Nanobody design against a MoaB/Mog domain-containing protein

The nanobody covered a patch on a MoaB/Mog domain-containing protein from Pseudomonadota where helix ends met loops and a short stretch of strand. This surface offered leucine, phenylalanine and proline side chains interspersed with glycines, whose backbone is easy to approach. All structures and binding outcomes described here were computed by a model, and none was measured.

Target sequence: MAVPKIGLIVVGDEILSGLRQDKHIPAVIERLTARGLHLSWVQMVGDDREFLTDTLRRSFASDHIVLSCGGIGGTPDDHTRQAAAQALGLPIVRHEGAVDLIRQRCEESGQPLDEFRLRMADFPAGASLIPNPYNRIAGFTVGQHHFVPGFPVMAWPMIEWVLDTLYPQFHHQELEYKKALLLFNTPEARITPVMEQLEAAYPDCRLYSLPSVGDNKMARHIELGVKARGGADKKEVVSQAFVELLKILETMQCKVELLV

Starting nanobody, numbered sequentially along the chain: QVQLVESGGGMVQPGGSLRLSCAASGFTFSSNFMHWVRRAPGKGPEWVSTIFPNGRFTSYADSVEGRFTISRDNAKNTLYLQMNSLKPEDTALYYCAKNMFGPDDGTKAYWGQGTQVTVSS

Here is the predicted structure of the unmutated complex.
């Protein structure tokens, strides 16, 4: 069964200004890879409500699974709830289940249940909750879009919950298969026609080229490989295309070294 | 210009069913979220249901979930609301909406004229 594309939106001026390094991209890749999934795209956006609304309009129009980190707190710079509602054409409404969770948190912590905290229960109409084991301040889901806080300690467990609870059917359904070699003393221009020929002959595969300048242990070379993503049938297709690649390179008298 | 024309309302007994339709024109229907909104006598507008542009995701107000089904036909630019197990509190003027707020920057909602649903014995 086809796995939807998975995207990540990272929200915050602090990321775009360099005040904080983004940690979400590698962490999300790790969590997806552990489940046999892969990340198809990333967008980093600032706290500009209009731009975020336009971004979400485009992603809501797709069938992608989208994870969004940041912008769901209670400060004036937090626009993600409003941007999502505006992109959908829906009002923001106070979610009774989320209010109950905030009330419980306030009782446990001794903090007052004030309007600032209650605003964190305001979501687009029809949203469902993503539980937050750290502080009970829920994220929200609309369709296949999942909105979590920007703090790693909250965001990453909440993303794991989303992947494990809502999408277990896609785990390990598409894997990447690849085979590669090292190519020496050969300019990229000479191999480009070969790569194009093989991609035409094997439309399920992609050829890739990773040049290296070399060092005192290994001469300048290109890692040249064949890859495909999909079900187990892609393993044989990659092997077939790689055998043909080897034959062509031998006919061209190229110096190659197989990668194990 | 955006035009939304609702039809299919009428009188039914409690427990009955109705199917509402909305013919849309003047915008790219298949690119837009579509909504049903209702206005009961003496009350303000109440969001009922939303369907995504591709038709794959839907959401419902708690009061109608499990009883109402929203659907769309993008080839015919038509929105539907199947209403089952109707109750007297479902009595309202039902509107098809492009959004409950104005487009992007406006405050104007894009609604039709509505179709009356009356549930009584």
């Amino acid at each position: 069964m086809a796995v939807p594309k998975i995207g990540l939106i990272v929200v915050g001026d602090e990321i775009l200004s360099g005040l904080r390094q983004d940690k979400h991209i590698p962490a999300v890749i790790e969590r997806l890879t552990a489940r046999g999934l892969h990340l198809s795209w990333v967008q980093m956006v600032g706290d500009d409500r209009e731009f975020l609304t336009d971004t979400l309009r485009r992603s809501f129009a797709s069938d992608h699974i989208v994870l969004s980190c940041g912008g769901i707190g209670g400060t004036p710079d937090d626009h993600t709830r409003q941007a999502a509602a505006q992109a959908l054409g829906l009002p923001i409404v106070r979610h009774e289940g989320a209010v109950d969770l905030i009330r419980q948190r306030c009782e446990e912590s001794g903090q007052p249940l004030d309007e600032f905290r209650l605003r964190m229960a305001d979501f687009p109409a029809g949203a469902s909750l993503i539980p937050n084991p750290y502080n009970r301040i829920a994220g929200f889901t609309v369709g296949q879009h999942h909105f979590v806080p920007g703090f790693p300690v909250m965001a990453w467990p909440m993303i794991e919950w989303v992947l494990d609870t809502l999408y277990p059917q896609f785990h390990h359904q598409e894997l990447e298969y690849k085979k590669a070699l090292l190519l020496f003393n050969t300019p990229e221009a000479r191999i480009t026609p070969v790569m194009e020929q093989l991609e035409a002959a094997y439309p399920d595969c992609r050829l890739y080229s990773l040049p290296s300048v070399g060092d005192n242990k290994m001469a300048r070379h290109i890692e040249l490989g064949v890859k495909a993503r999909g079900g187990a049938d892609k393993k044989e297709v990659v092997s077939q295309a790689f055998v043909e690649l080897l034959k062509i390179l031998e006919t061209m008298q190229c110096k190659v070294e197989l990668l194990v | 210009q955006v035009q939304l024309v609702e039809s299919g309302g009428g009188m039914v007994q409690p427990g009955g069913s109705l199917r509402l339709s909305c013919a849309a024109s003047g915008f790219t229907f298949s690119s837009n979220f579509m909504h049903w909104v209702r206005r009961a006598p003496g009350k303000g507008p109440e969001w009922v249901s939303t369907i995504f542009p591709n038709g794959r995701f839907t959401s419902y107000a708690d009061s109608v979930e499990g009883r109402f089904t929203i659907s769309r036909d993008n080839a015919k630019n038509t929105l539907y609301l199947q209403m089952n197990s109707l109750k007297p509190e479902d009595t309202a003027l039902y509107y098809c909406a492009k959004n409950m707020f104005g487009p992007d920057d406006g405050t104007k909602a894009y609604w039709g004229q509505g179709t009356q649903v009356t549930v009584s014995s």

At the start, target Leu90 lay against binder His35, Trp47 and Thr50, while target Phe60 and Leu88 met binder Phe33 and Phe52. Binder His35 and Met100 hydrogen-bonded to the target backbone at Leu88 and Gly89, respectively. Each candidate was compared with the parent sequence, meaning the best design up to that point.

The first candidate changed Thr50 to Val in CDR2, and binding was expected to decrease sharply. The threonine had rested against target Leu90, whereas the variant could not be placed reliably on the target. Valine is similar in size but lacks a hydroxyl, so that group may have mattered. Thr50 was kept.

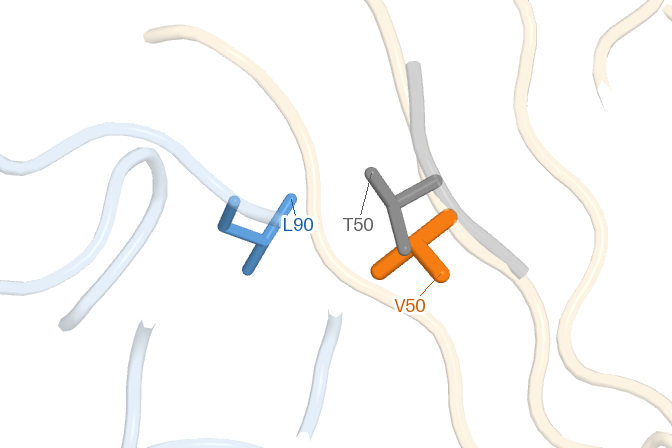
Thr50 to Val beside target Leu90, with the old side chain gray, the new one orange and the target blue. Each close-up shows one of several predicted models, with close polar atoms joined by dashes; the text follows the consensus of the predictions, so the two can differ.

The predicted effect of Phe52 to Trp in CDR2 was that binding became neither stronger nor weaker. Tryptophan kept the contacts with target Phe60, Leu88 and Gly143 and added a hydrogen bond to the Phe60 backbone, while binder Asp105 gained one to target Gln86. However, position 52 lost target Val142 and binder Phe57 lost target Gly143, perhaps cancelling the gains. The parent sequence stood.

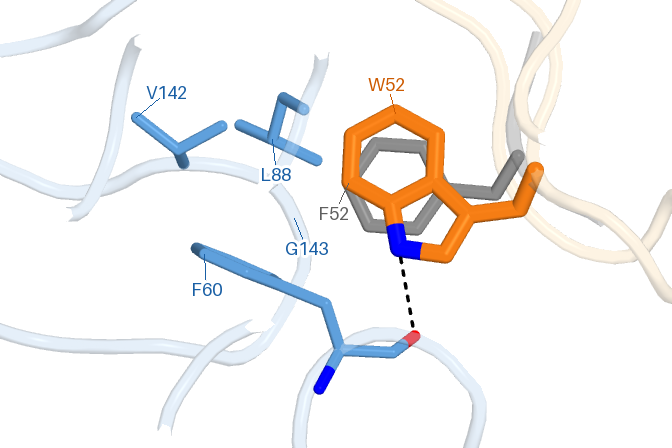
Phe52 to Trp among target Phe60, Leu88, Val142 and Gly143.

With Phe101 to Tyr in CDR3, the nanobody was predicted to bind about equally well. Either ring lay against target Pro91, and the added hydroxyl found no partner. The replacement was not adopted.

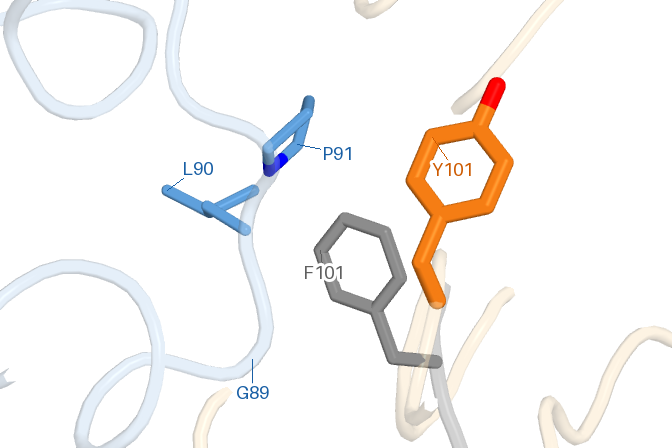
Phe101 to Tyr near target Gly89, Leu90 and Pro91.

For Met100 to Leu in CDR3, binding was expected to decrease relative to the parent sequence. Methionine had contacted target Pro91 and made a backbone hydrogen bond with target Gly89. The leucine variant gave no dependable model of the complex, leaving the cause unclear, and it was set aside.

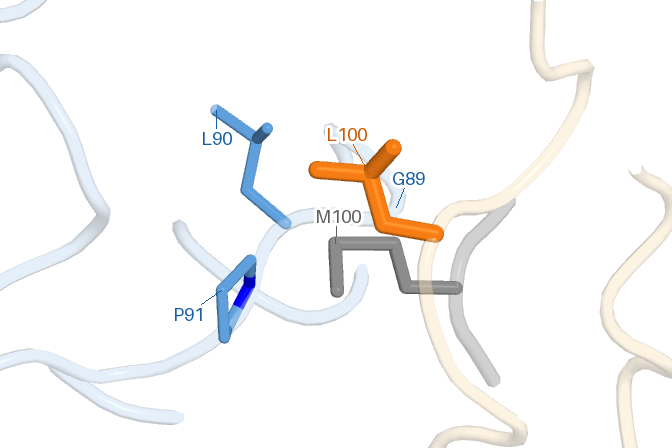
Met100 to Leu alongside target Gly89, Leu90 and Pro91.

The predicted effect of Phe33 to Pro in CDR1 was much stronger binding. Phenylalanine had reached target Phe60 and Leu88, while proline touched only Leu88, so added contact could not explain the gain. Proline is compact and restricts the backbone, and it may have relieved crowding or steadied the loop. This candidate became the parent sequence.

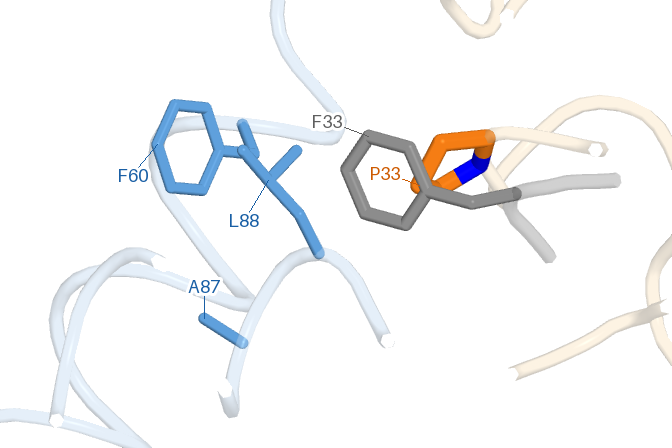
Phe33 to Pro facing target Phe60, Ala87 and Leu88.

With Thr58 to Ser in CDR2, together with Met100 to Leu and Phe101 to Tyr in CDR3, the nanobody was predicted to bind better. Position 58 had no lasting target contact in either form. Leu100 preserved the backbone bond to target Gly89 and the contact with Pro91, while the ring at 101 left Pro91 and only grazed Gly89. These contacts did not explain the gain, and no single replacement could be credited. Leu100 had been unfavorable alone in the starting design, which suggested that its effect depended on the surrounding sequence. All three were carried forward.

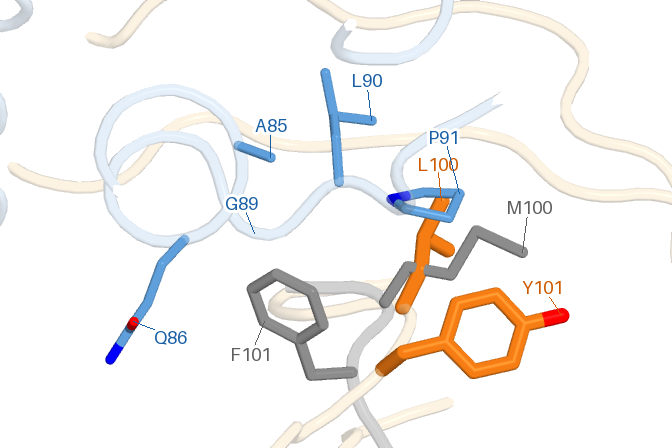
Met100 to Leu and Phe101 to Tyr near target Gln86, Gly89, Leu90 and Pro91.

Once Phe52 to Tyr and Ser59 to Tyr in CDR2 were combined with Leu100 to Pro in CDR3, binding was expected to fall steeply. Tyr52 and Tyr59 added hydrogen bonds to the target backbone at Val142 and Gly143, respectively, and Tyr59 covered more surface than serine had. Proline, which has no backbone NH, lost the bond to target Gly89 and the contact with Pro91, and binder His35 lost its hold on target Leu88 and Leu90. These central losses probably outweighed the additions, and none of the replacements was kept.

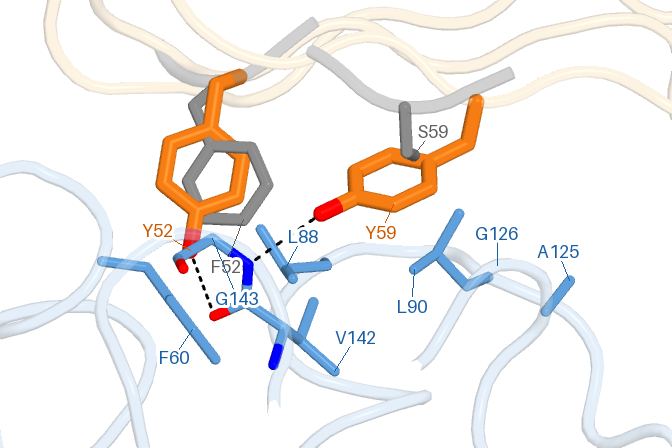
Phe52 to Tyr and Ser59 to Tyr with target Phe60, Leu90, Gly126, Val142 and Gly143.

The modelled effect of Phe52 to Gly in CDR2 was much weaker binding. The ring had lain against target Phe60, Leu88 and Gly143, whereas glycine only brushed Phe60. Removing the side chain presumably left this hydrophobic patch uncovered, and Phe52 stayed.

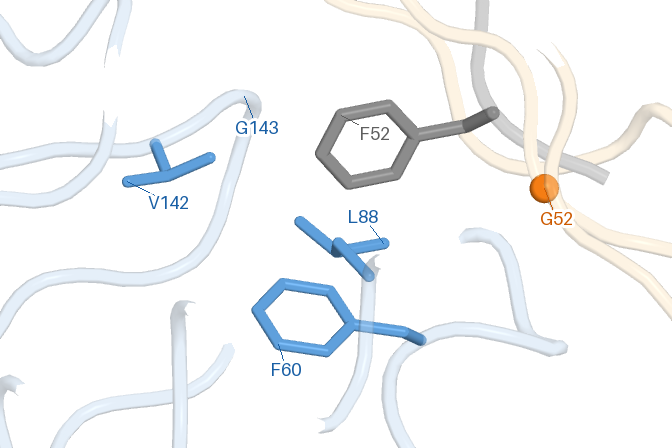
Phe52 to Gly opposite target Phe60, Leu88, Val142 and Gly143.

With Pro103 to Asp in CDR3, the nanobody was predicted to bind worse. Proline had made no persistent target contact, while aspartate touched target Gln86 and hydrogen-bonded to it. The new bond may not have repaid the loss of loop stiffness or the cost of drawing a charge out of water. Pro103 was retained.

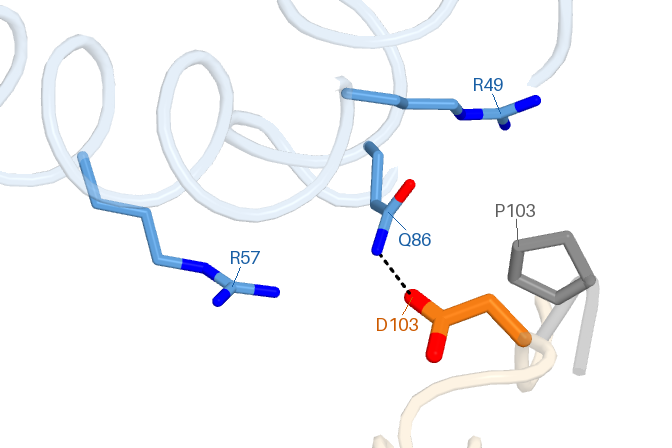
Pro103 to Asp with target Arg49, Arg57 and Gln86.

For Arg56 to Asp and Phe57 to Leu in CDR2, plus Asn99 to Ser in CDR3, binding was expected to decrease. Arg56 had formed a salt bridge with target Asp63, which the like-charged aspartate could not replace. Leu57 still met target Gly143 and Gln144, and position 99 still skimmed target Gly89. The lost bridge was a plausible cause, though it was not tested alone. The candidate was dropped.

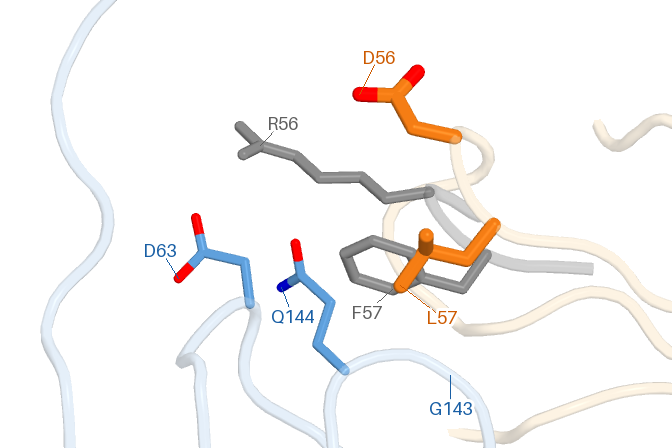
Arg56 to Asp and Phe57 to Leu near target Asp63, Gly143 and Gln144.

The expected effect of Pro33 to Phe, Phe52 to Ile and Tyr101 to Phe, one in each CDR, was far weaker binding. In the parent sequence, Pro33 and Phe52 had shared target Leu88 and Tyr101 had lightly touched target Gly89. The variant had no trustworthy bound arrangement, so the loss could not be traced to particular contacts. It was discarded.

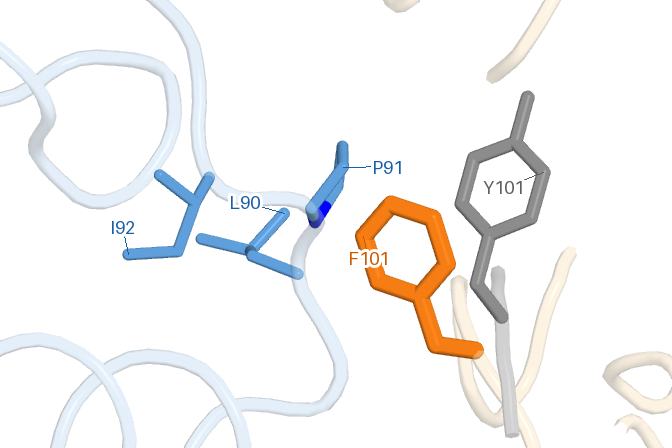
Tyr101 to Phe near target Leu90, Pro91 and Ile92, with the variant overlaid on the earlier design's pose.

With Tyr101 to Thr in CDR3, the nanobody was predicted to bind about as well as before. Threonine exchanged a glancing contact with target Gly89 for a closer one with Leu90, and binder Asp105 gained a backbone hydrogen bond to target Gln86. An aromatic ring therefore seemed unnecessary here, but the parent sequence kept Tyr101.

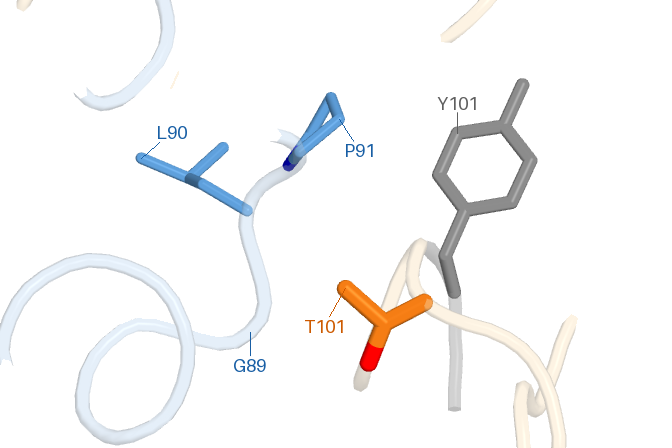
Tyr101 to Thr beside target Gly89, Leu90 and Pro91.

Once Phe57 to Arg and Ser59 to Thr in CDR2 were joined by Asn99 to Gln in CDR3, binding was expected to drop greatly. Arg57 hydrogen-bonded to target Gln144 but gave up the ring's contact with Gly143. Positions 59 and 99 remained only marginally in touch with target Gly126 and Gly89. Losing the ring or lengthening residue 99 could have been responsible, and the parent sequence was unchanged.

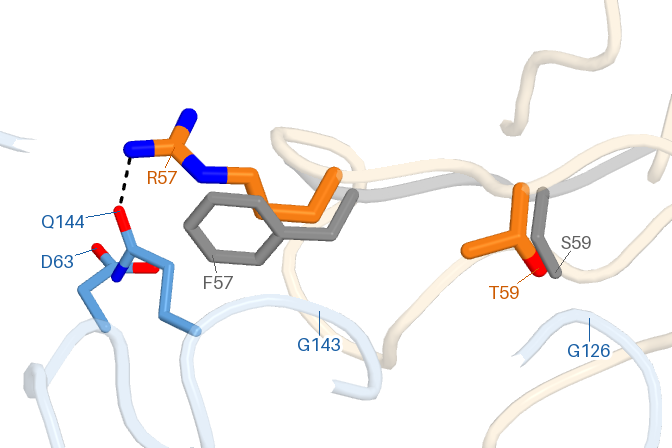
Phe57 to Arg and Ser59 to Thr with target Asp63, Gly126, Gly143 and Gln144.

The computed effect of Pro33 to Phe alone in CDR1 was much weaker binding. Proline had sat against target Leu88, and restoring phenylalanine left no convincing placement on the target. This mirrored the earlier result at this position and might have accounted for much of the loss in the triple replacement that included it. Pro33 stayed.

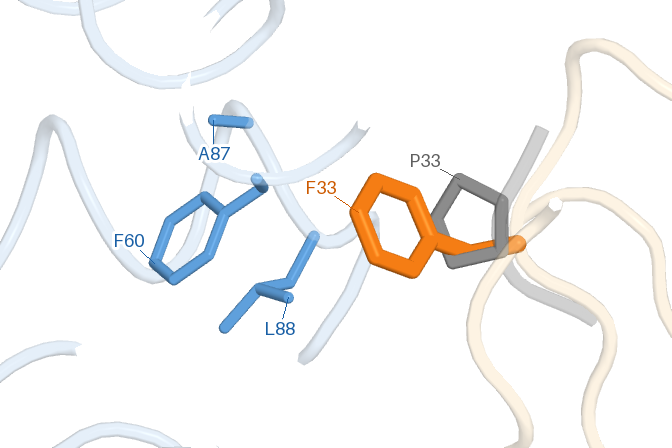
Pro33 to Phe facing target Phe60, Ala87 and Leu88.

With Phe52 to Trp and Phe57 to Glu in CDR2, and Tyr101 to Ile in CDR3, the nanobody was predicted to bind far worse. Trp52 added target Val142 to that position's contacts, Glu57 still met target Gly143 and Gln144, and Ile101 settled against target Gln86, Gly89 and Leu90. Contacts alone did not explain the loss. Because Trp52 and other residues at 101 had been tolerated earlier, one suspect was the negative charge of Glu57 near target Asp63. The candidate was not kept.

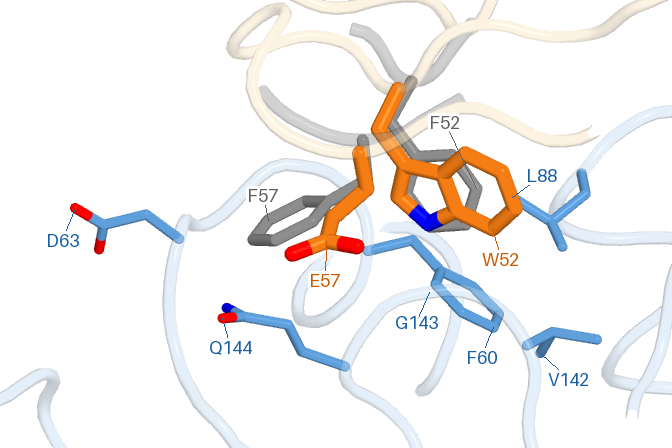
Phe52 to Trp and Phe57 to Glu among target Phe60, Asp63, Leu88, Val142, Gly143 and Gln144.

For Asn99 to Met in CDR3, binding was expected to decrease sharply. Both residues made only faint contact with target Gly89, so the interface offered no clear reason. Asparagine may have supported the shape of CDR3, an idea consistent with the poorer candidates that carried serine or glutamine here. Asn99 was retained.

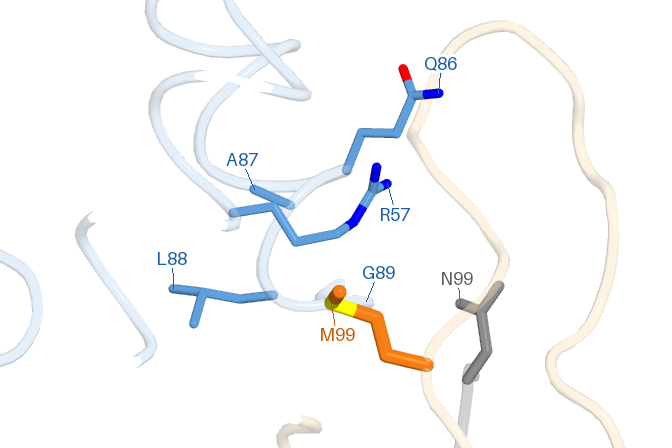
Asn99 to Met near target Gln86, Ala87, Leu88 and Gly89.

The best design overall carried Phe33 to Pro, Thr58 to Ser, Met100 to Leu and Phe101 to Tyr. It was predicted to bind far better than the starting nanobody, with moderate confidence in the modelled interface.

Final sequence: QVQLVESGGGMVQPGGSLRLSCAASGFTFSSNPMHWVRRAPGKGPEWVSTIFPNGRFSSYADSVEGRFTISRDNAKNTLYLQMNSLKPEDTALYYCAKNLYGPDDGTKAYWGQGTQVTVSS

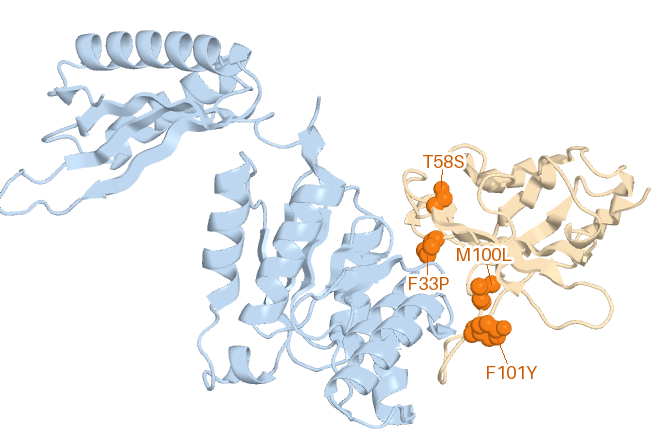
The whole final complex, with the target pale blue, the binder pale orange and the side chains that differ from the start as orange spheres.

Taken together, the predictions favored a binder that held the target's Leu88 to Pro91 segment through backbone hydrogen bonds and nonpolar contact, supplied by binder His35, framework Trp47 and Leu100. They favored proline over phenylalanine at binder position 33, the clearest single gain, and an aromatic side chain at 52 to cover target Phe60 and Leu88. A positive Arg56 facing target Asp63 and a Phe57 ring over target Gly143 and Gln144 also appeared useful, although that evidence came only from combined replacements. Binder position 101 was permissive, while Thr50, Asn99 and Pro103 were best left alone. The predictions argued against glycine at 52 and, less directly, against proline at 100 and acidic residues at 56 or 57. Extra contacts around the rim did not by themselves improve predicted binding.